The target is an HTH araC/xylS-type domain-containing protein.

Target sequence: MAKRLVVFTQRTGGQSQFSPFLLPQAEATSTVARVQQHVQDRLQADLSIAELARAVNMSPRNFARVFVREAGVTPAEFVEGARMDAARGMLERSAAPLKTVAYACGFRDAQHMRSVFNRRLGLTPQQFRLNFSTVPL

Starting binder: DDDDERVRRFERAMEELARELLRRNIPPPRAFLRFERVLEEFGGDPDPYREVFSRILSDYIEEFRRRQQQQ

Structure prediction before any mutation:
């Protein structure tokens, strides 16, 4: 399962190399596509609902409703998934300190990253690294 | 020895890329993907390169953070 989760809309790969950008988003102006484009290079920025709605020129309430209808997840869940995908890659490939990974991927701190990993995977980032690192012990 | 020289070549390639990406203000998640491509060019096996890769990635993230905080 090539779910490096790669980044937002399933499939895989780096952010700028996503073939899914063209297939599921036949209309480049869809709300999900616009959010994905805004988020992909801004994981460390403020990606609150208010900021995302502003970025796509919608009121926050309308934005949230339209986004859930199109994406099947809330905007917050979408951003959280993107951040976690980036963190998983760094944890698998490096020994970078957990606080450094959390900063790089836009988590508030290492504790916030731990909460997200526990909720989504049932593992801490340390446990994830021990189980899924591509580098042997 | 040949293994040591391969690691030094990897380190130089990573350092050159890191300097270029910092000049271009590339955010760490995207820079990480570029660093992974260098690892793939050296065979994809992380074992011989793990410490160098981890150090250069960590240094990149810290320097990127420093630049964002200043301006």
């Amino acid at each position: 399962m090539a779910k490096r989760l790669v980044v937002f809309t399933q499939r895989t790969g780096g952010q700028s190399q996503f073939s899914p950008f063209l297939l599921p988003q036949a209309e480049a102006t869809s709300t999900v596509a616009r959010v994905q484009q805004h988020v992909q290079d801004r994981l460390q920025a403020d990606l609150s609902i208010a900021e995302l709605a502003r970025a796509v020129n919608m009121s926050p309430r309308n934005f949230a409703r339209v986004f859930v209808r199109e994406a099947g997840v809330t905007p917050a869940e979408f951003v959280e998934g993107a951040r976690m995908d980036a963190a998983r890659g760094m944890l698998e490939r490096s020994a970078a300190p957990l606080k450094t990974v959390a900063y790089a991927c836009g988590f508030r701190d290492a504790q916030h990253m731990r909460s997200v990993f526990n909720r989504r995977l049932g593992l801490t980032p340390q446990q994830f690294r021990l189980n899924f690192s591509t580098v042997p012990l | 020895d040949d293994d040591d020289e391969r690691v030094r070549r990897f380190e130089r390639a990573m350092e050159e890329l890191a300097r270029e990406l910092l000049r271009r203000n590339i955010p760490p998640p995207r820079a990480f993907l570029r660093f992974e491509r260098v690892l793939e060019e050296f065979g994809g096996d992380p074992d011989p390169y793990r410490e160098v890769f981890s150090r250069i990635l960590s240094d990149y993230i810290e320097e990127f953070r420093r630049r964002q905080q200043q301006q």

All structures and effects on binding described here are computed, not measured.

## Glu36Pro

Glu36, in the binder's second helix, forms a salt bridge with target Arg93. Replacing it with proline is expected to reduce affinity. The variant has no reliable binding pose, plausibly because proline both removes the charge and disrupts the helix.

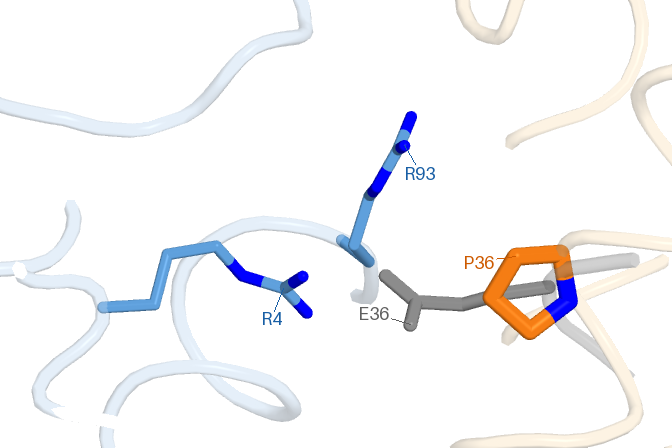
Glu36Pro laid onto the earlier pose, with the old side chain gray, the new one orange, and target Arg4 and Arg93 blue. These views use one predicted model apiece and draw its polar contacts as dashes; only those that persist from model to model count as bonds in the text.

## Pro27Leu

Pro27 sits in a binder loop and grazes target Asp41. The predicted effect of leucine is negative. The binder's placement becomes uncertain, suggesting that proline's rigidity matters more than its faint contact.

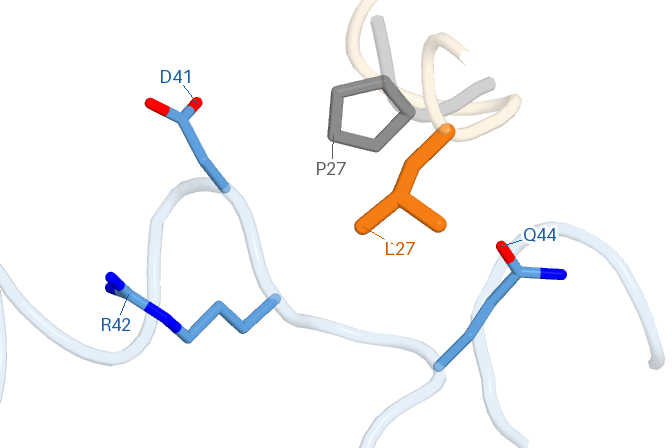
Pro27Leu beside target Asp41, Arg42 and Gln44.

## Glu40Ala

Glu40, in the second helix, only just reaches target Arg93. The alanine variant is expected to be a weaker binder. No clear pose emerges; the acid may offer arginine useful attraction even without a steady salt bridge.

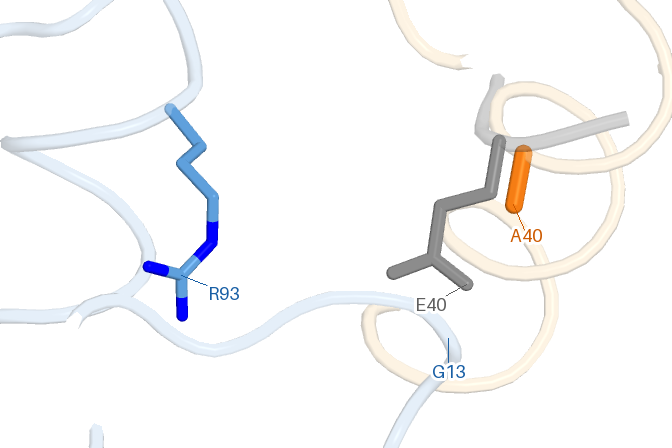
Glu40Ala with target Gly13 and Arg93.

## Phe32Leu+Phe53Trp

Phe32, in the second helix, rests on target Gly89, Met90 and Arg93, while Phe53, in the third, meets target Arg93 and Ser94. Shrinking one and enlarging the other is expected to reduce affinity. The variant cannot be placed reliably, and either edit could spoil the fit around target Arg93.

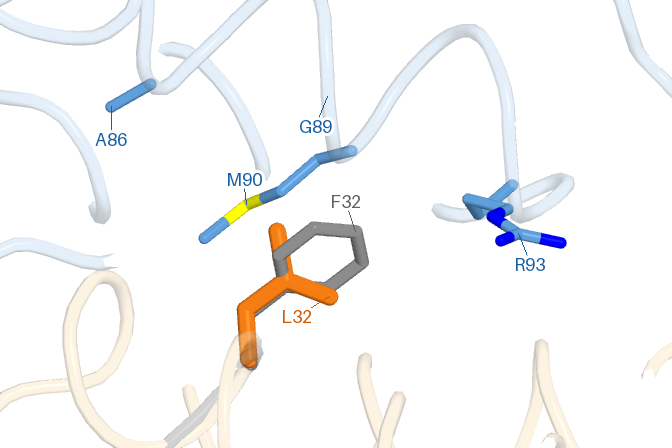
Phe32Leu laid onto the earlier pose, with target Ala86, Gly89, Met90 and Arg93.

## Leu39Arg

Leu39, in the second helix, makes marginal contact with target Arg93. Arginine is expected to enhance affinity, and this variant becomes the working design. Arg39 hydrogen-bonds to the backbone of target Arg93, a polar interaction unavailable to leucine and the likely source of the gain. Elsewhere, binder Arg50 picks up target Pro136, and binder Ser54 stops packing against target Ser94.

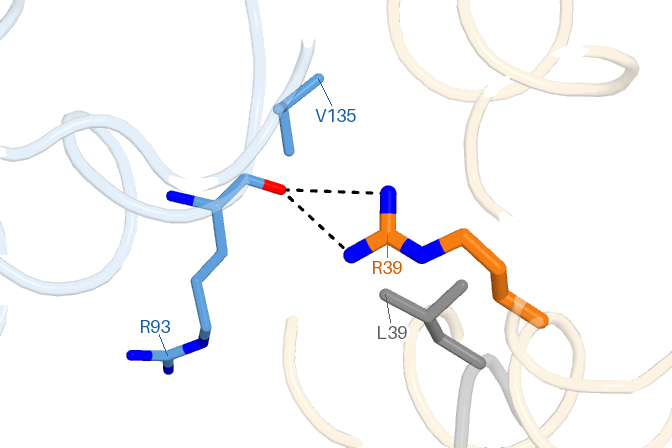
Leu39Arg near target Arg93 and Val135.

## Arg30His+Phe53Trp

Arg30, in the second helix, forms a salt bridge with target Asp41, and binder Phe53 lies against target Ser94. This variant is expected to be a much weaker binder. It has no dependable pose. Histidine, shorter and mostly neutral, probably cannot keep the bridge, but the bulky tryptophan may share the blame.

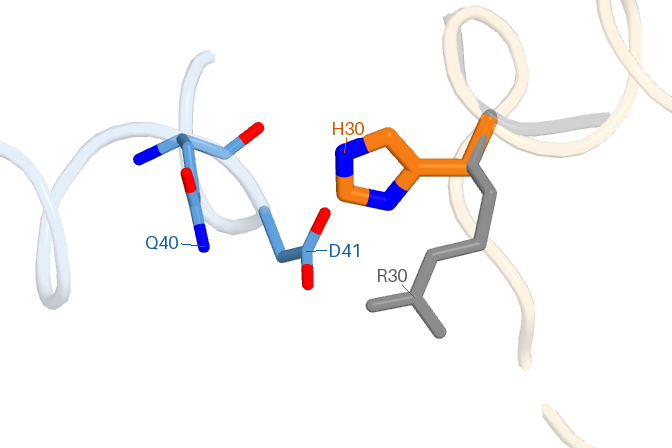
Arg30His overlaid on the earlier pose, with target Gln40 and Asp41.

## Ile61Ser

Ile61, in the third helix, nestles among target Met90, Thr100, Tyr103 and Ala104. The predicted effect of serine is strongly negative. No convincing pose remains, probably because a small polar side chain leaves this largely hydrophobic patch uncovered.

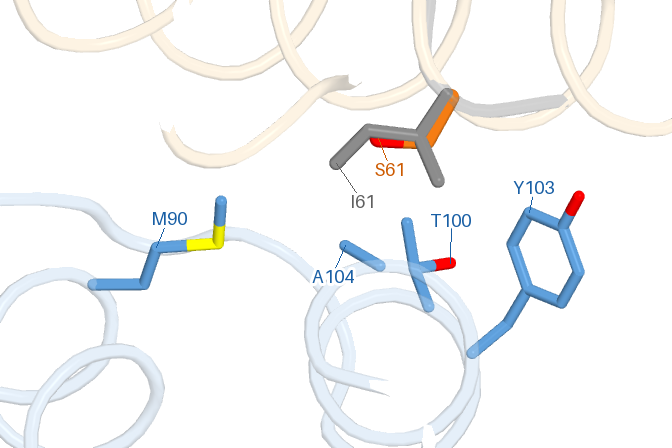
Ile61Ser on the earlier pose, among target Met90, Thr100, Tyr103 and Ala104.

## Ile61Met

The same isoleucine, on the patch around target Met90 and Tyr103, now becomes methionine. This is expected to reduce affinity sharply. The pose is again unresolved, so hydrophobicity alone seems insufficient: a flexible, unbranched chain may not reproduce isoleucine's compact fit.

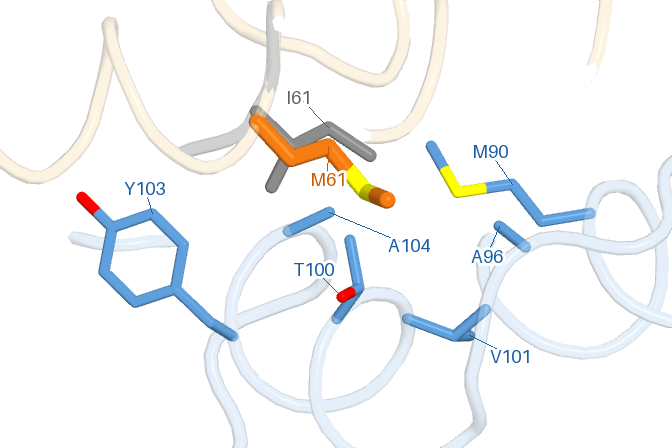
Ile61Met on the earlier pose, with target residues including Met90, Thr100, Tyr103 and Ala104.

## Arg30Ile+Ile61Leu

Binder Arg30 pairs with target Asp41, and binder Ile61 covers target Met90, Thr100, Tyr103 and Ala104. Editing both has a strongly negative predicted effect. The binder finds no clear position. Isoleucine cannot form a salt bridge and leucine moves the branch point at 61, but their costs cannot be separated.

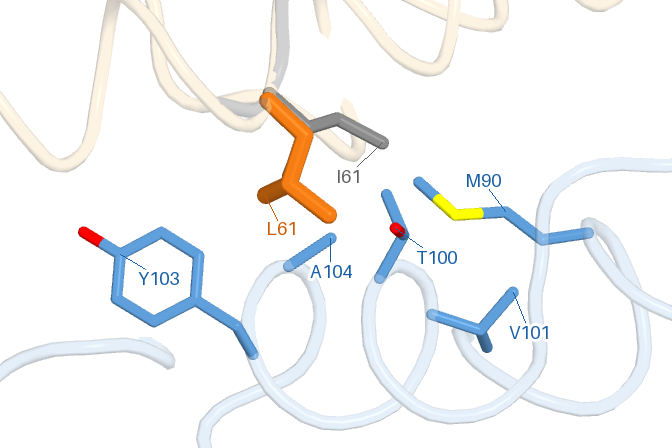
Ile61Leu on the earlier pose, with target Met90, Thr100, Val101, Tyr103 and Ala104.

## Phe32Asn+Arg50Phe

Binder Phe32 covers target Gly89, Met90 and Arg93, while Arg50, in the third helix, leans on target Pro136. The variant is expected to be a far weaker binder. Its pose is uncertain. Trading a packed ring for a small amide is a plausible cause, though the edit at 50 may contribute.

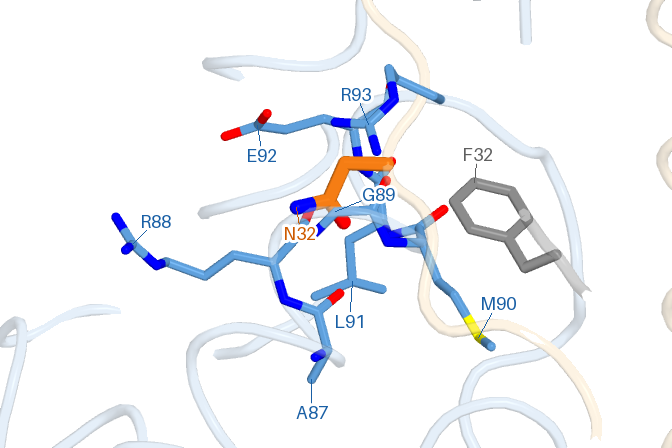
Phe32Asn on the earlier pose, along target Ala87 through Arg93.

## Arg39Lys

Binder Arg39 donates a hydrogen bond to the backbone of target Arg93. Lysine in its place is expected to reduce affinity greatly. No reliable pose is found although the charge is kept, which points to the reach and bonding geometry of arginine's guanidinium group.

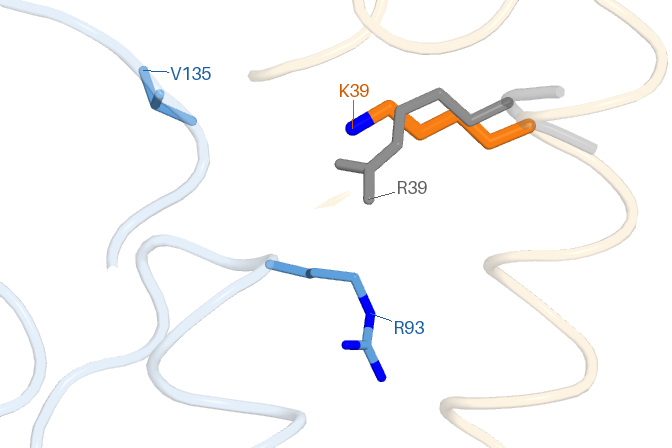
Arg39Lys near target Arg93 and Val135.

## Phe32Trp

This edit enlarges the binder ring that lies over target Gly89, Met90 and Arg93. A much weaker binder is expected. The complex becomes poorly defined. Glycine leaves a shallow space on the target helix, which may accommodate a phenyl ring but not an indole.

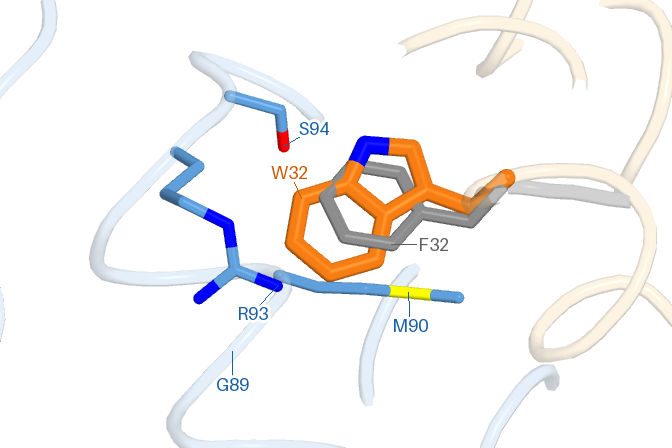
Phe32Trp on the earlier pose, against target Gly89, Met90, Arg93 and Ser94.

## Ser54Thr

Ser54, in the third helix, touches target Ala95 and hydrogen-bonds to its backbone. The predicted effect of threonine is positive, and the edit joins Leu39Arg in the working design. Thr54 keeps the packing but loses the hydrogen bond, while binder Phe32 gains contact with target Ser94 and binder Asp47 with target Pro136. A snugger fit from the added methyl may outweigh the lost bond.

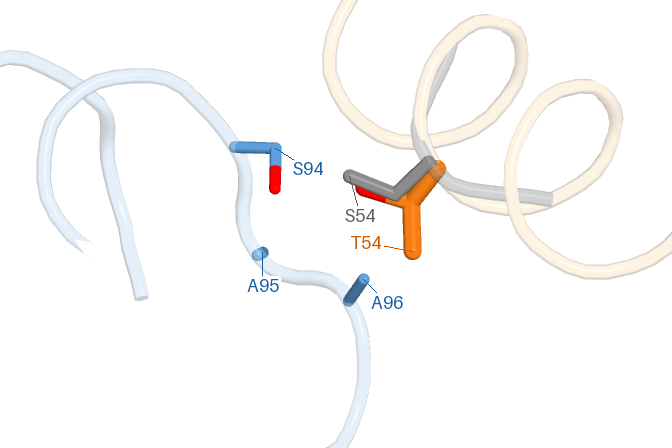
Ser54Thr beside target Ser94, Ala95 and Ala96.

## Asp45Glu

Asp45 lies in the loop before the binder's third helix and has no lasting contact with the target. Lengthening it to glutamate is expected to reduce affinity sharply. Glu45 has no steady partner on the target either, so the contacts do not explain the result.

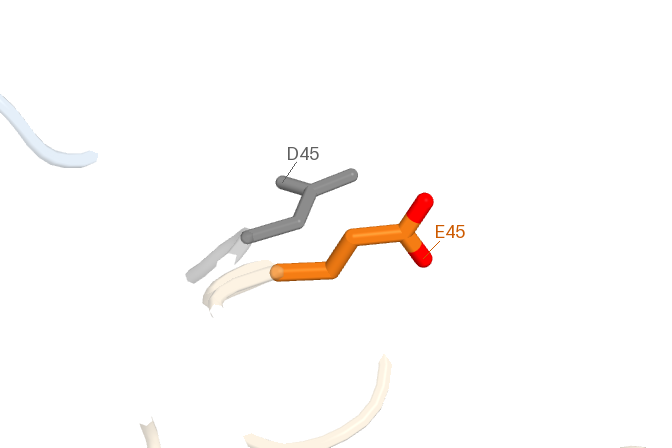
Asp45Glu, with no target residue close enough to draw.

## Arg39Phe

An aromatic ring replaces the binder arginine that bonds to the backbone of target Arg93. The predicted effect is negative. Phe39 packs against that residue and the pose shifts. Binder Pro28 and Pro29 gain target Gln44 and Leu43 respectively, and binder Glu40 forms a salt bridge with target Arg93. Binder Pro27, Phe32 and Glu36 lose their respective packing against target Asp41, Ser94 and Arg93. The new contacts apparently cannot make up for these losses and the missing hydrogen bond.

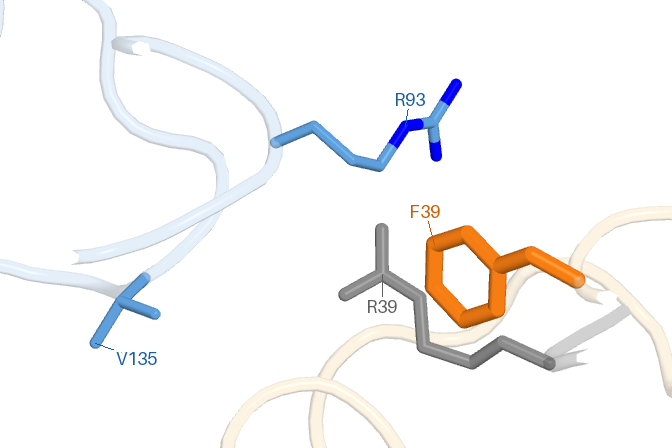
Arg39Phe near target Arg93 and Val135.

## Ser58Asp

Ser58, in the third helix, brushes target Ala96, Pro97 and Thr100. With aspartate, the design is expected to be a far weaker binder. It has no settled pose, perhaps because a carboxylate is costly to bury against these uncharged residues.

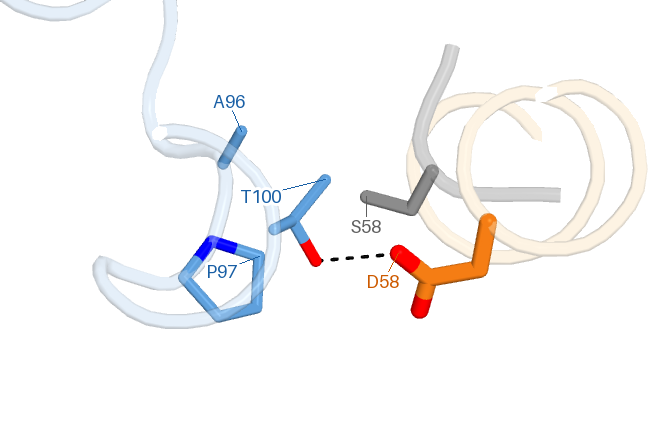
Ser58Asp facing target Ala96, Pro97 and Thr100.

## Pro29Val+Asp47Ala

Pro29, early in the second helix, contacts target Ala104, and Asp47, early in the third, contacts target Pro136. Together the edits are expected to enhance affinity greatly, and both enter the working design. Val29 now packs against target Ala86 and Cys105, Ala47 scarcely reaches target Pro136, and binder Phe32 loses target Ser94. Valine may fill a hydrophobic recess, while alanine removes a charge and favors helix, but neither edit is tested alone.

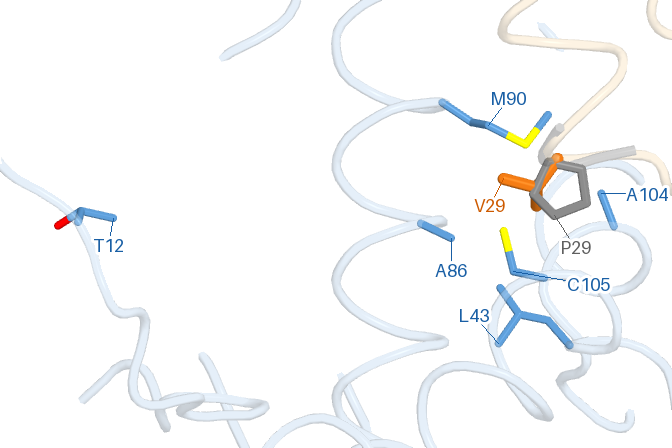
Pro29Val among target residues including Leu43, Ala86, Met90, Ala104 and Cys105.

## Ser58Thr

Binder Ser58 still lightly touches target Ala96, Pro97 and Thr100. Threonine is expected to leave affinity about the same, and the working design keeps serine. Thr58 sits against target Pro97, so there seems to be room for a neutral methyl group but little reward for it.

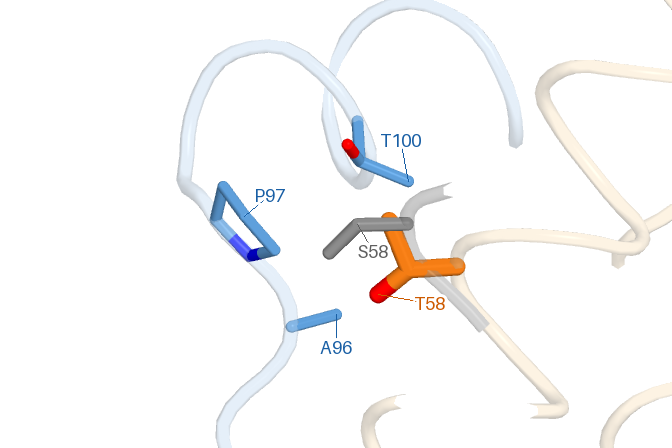
Ser58Thr facing target Ala96, Pro97 and Thr100.

## Arg50Trp

Binder Arg50 rests against Pro136, near the end of the target chain. The tryptophan variant is expected to be a weaker binder. It adopts a different pose, with Trp50 on target Ala95, Ala96 and Pro97. The large ring may find this loop at the expense of the fit elsewhere.

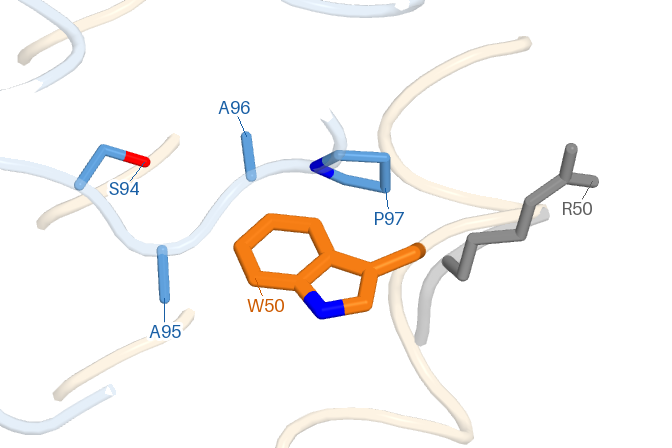
Arg50Trp with the old binder laid onto the new pose, beside target Ser94, Ala95, Ala96 and Pro97.

## The final design and what the target wants

The best design carries Pro29Val+Leu39Arg+Asp47Ala+Ser54Thr. It is expected to be a much stronger binder than the starting design, and its interface is confidently predicted.

Final binder: DDDDERVRRFERAMEELARELLRRNIPPVRAFLRFERVREEFGGDPAPYREVFTRILSDYIEEFRRRQQQQ

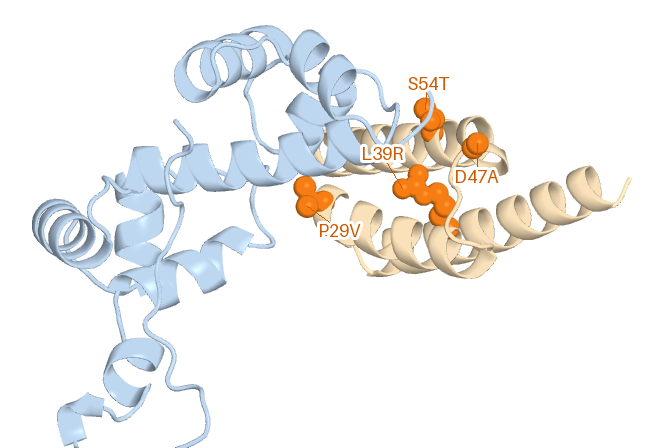
The final complex, with the target pale blue, the binder pale orange, and side chains that differ from the start as orange spheres.

The predictions favor two closely fitted hydrophobic anchors on the binder: phenylalanine at 32, over target Gly89, Met90 and Arg93, and isoleucine at 61, against target Thr100, Tyr103 and Ala104. Around target Arg93, they favor glutamate at 36 for a salt bridge, arginine specifically at 39 for a backbone hydrogen bond, and glutamate nearby at 40. Binder Arg30, paired with target Asp41, and binder Phe53, on target Ser94, look worth keeping, though both are changed only in double edits.

Compact side chains are favored around these anchors: threonine at 54 against target Ala95, serine or threonine at 58, and valine at 29 against target Ala86 and Cys105 in combination with alanine at 47. Binder Phe64 and Arg65 also contact target Tyr103 but remain untested.

The predictions argue against tryptophan at 32 or 50, serine or methionine at 61, lysine or phenylalanine at 39, aspartate at 58, and proline at 36. They also favor retaining the binder's loop residues Pro27 and Asp45: even a conservative edit with no steady target contact can carry a large predicted cost.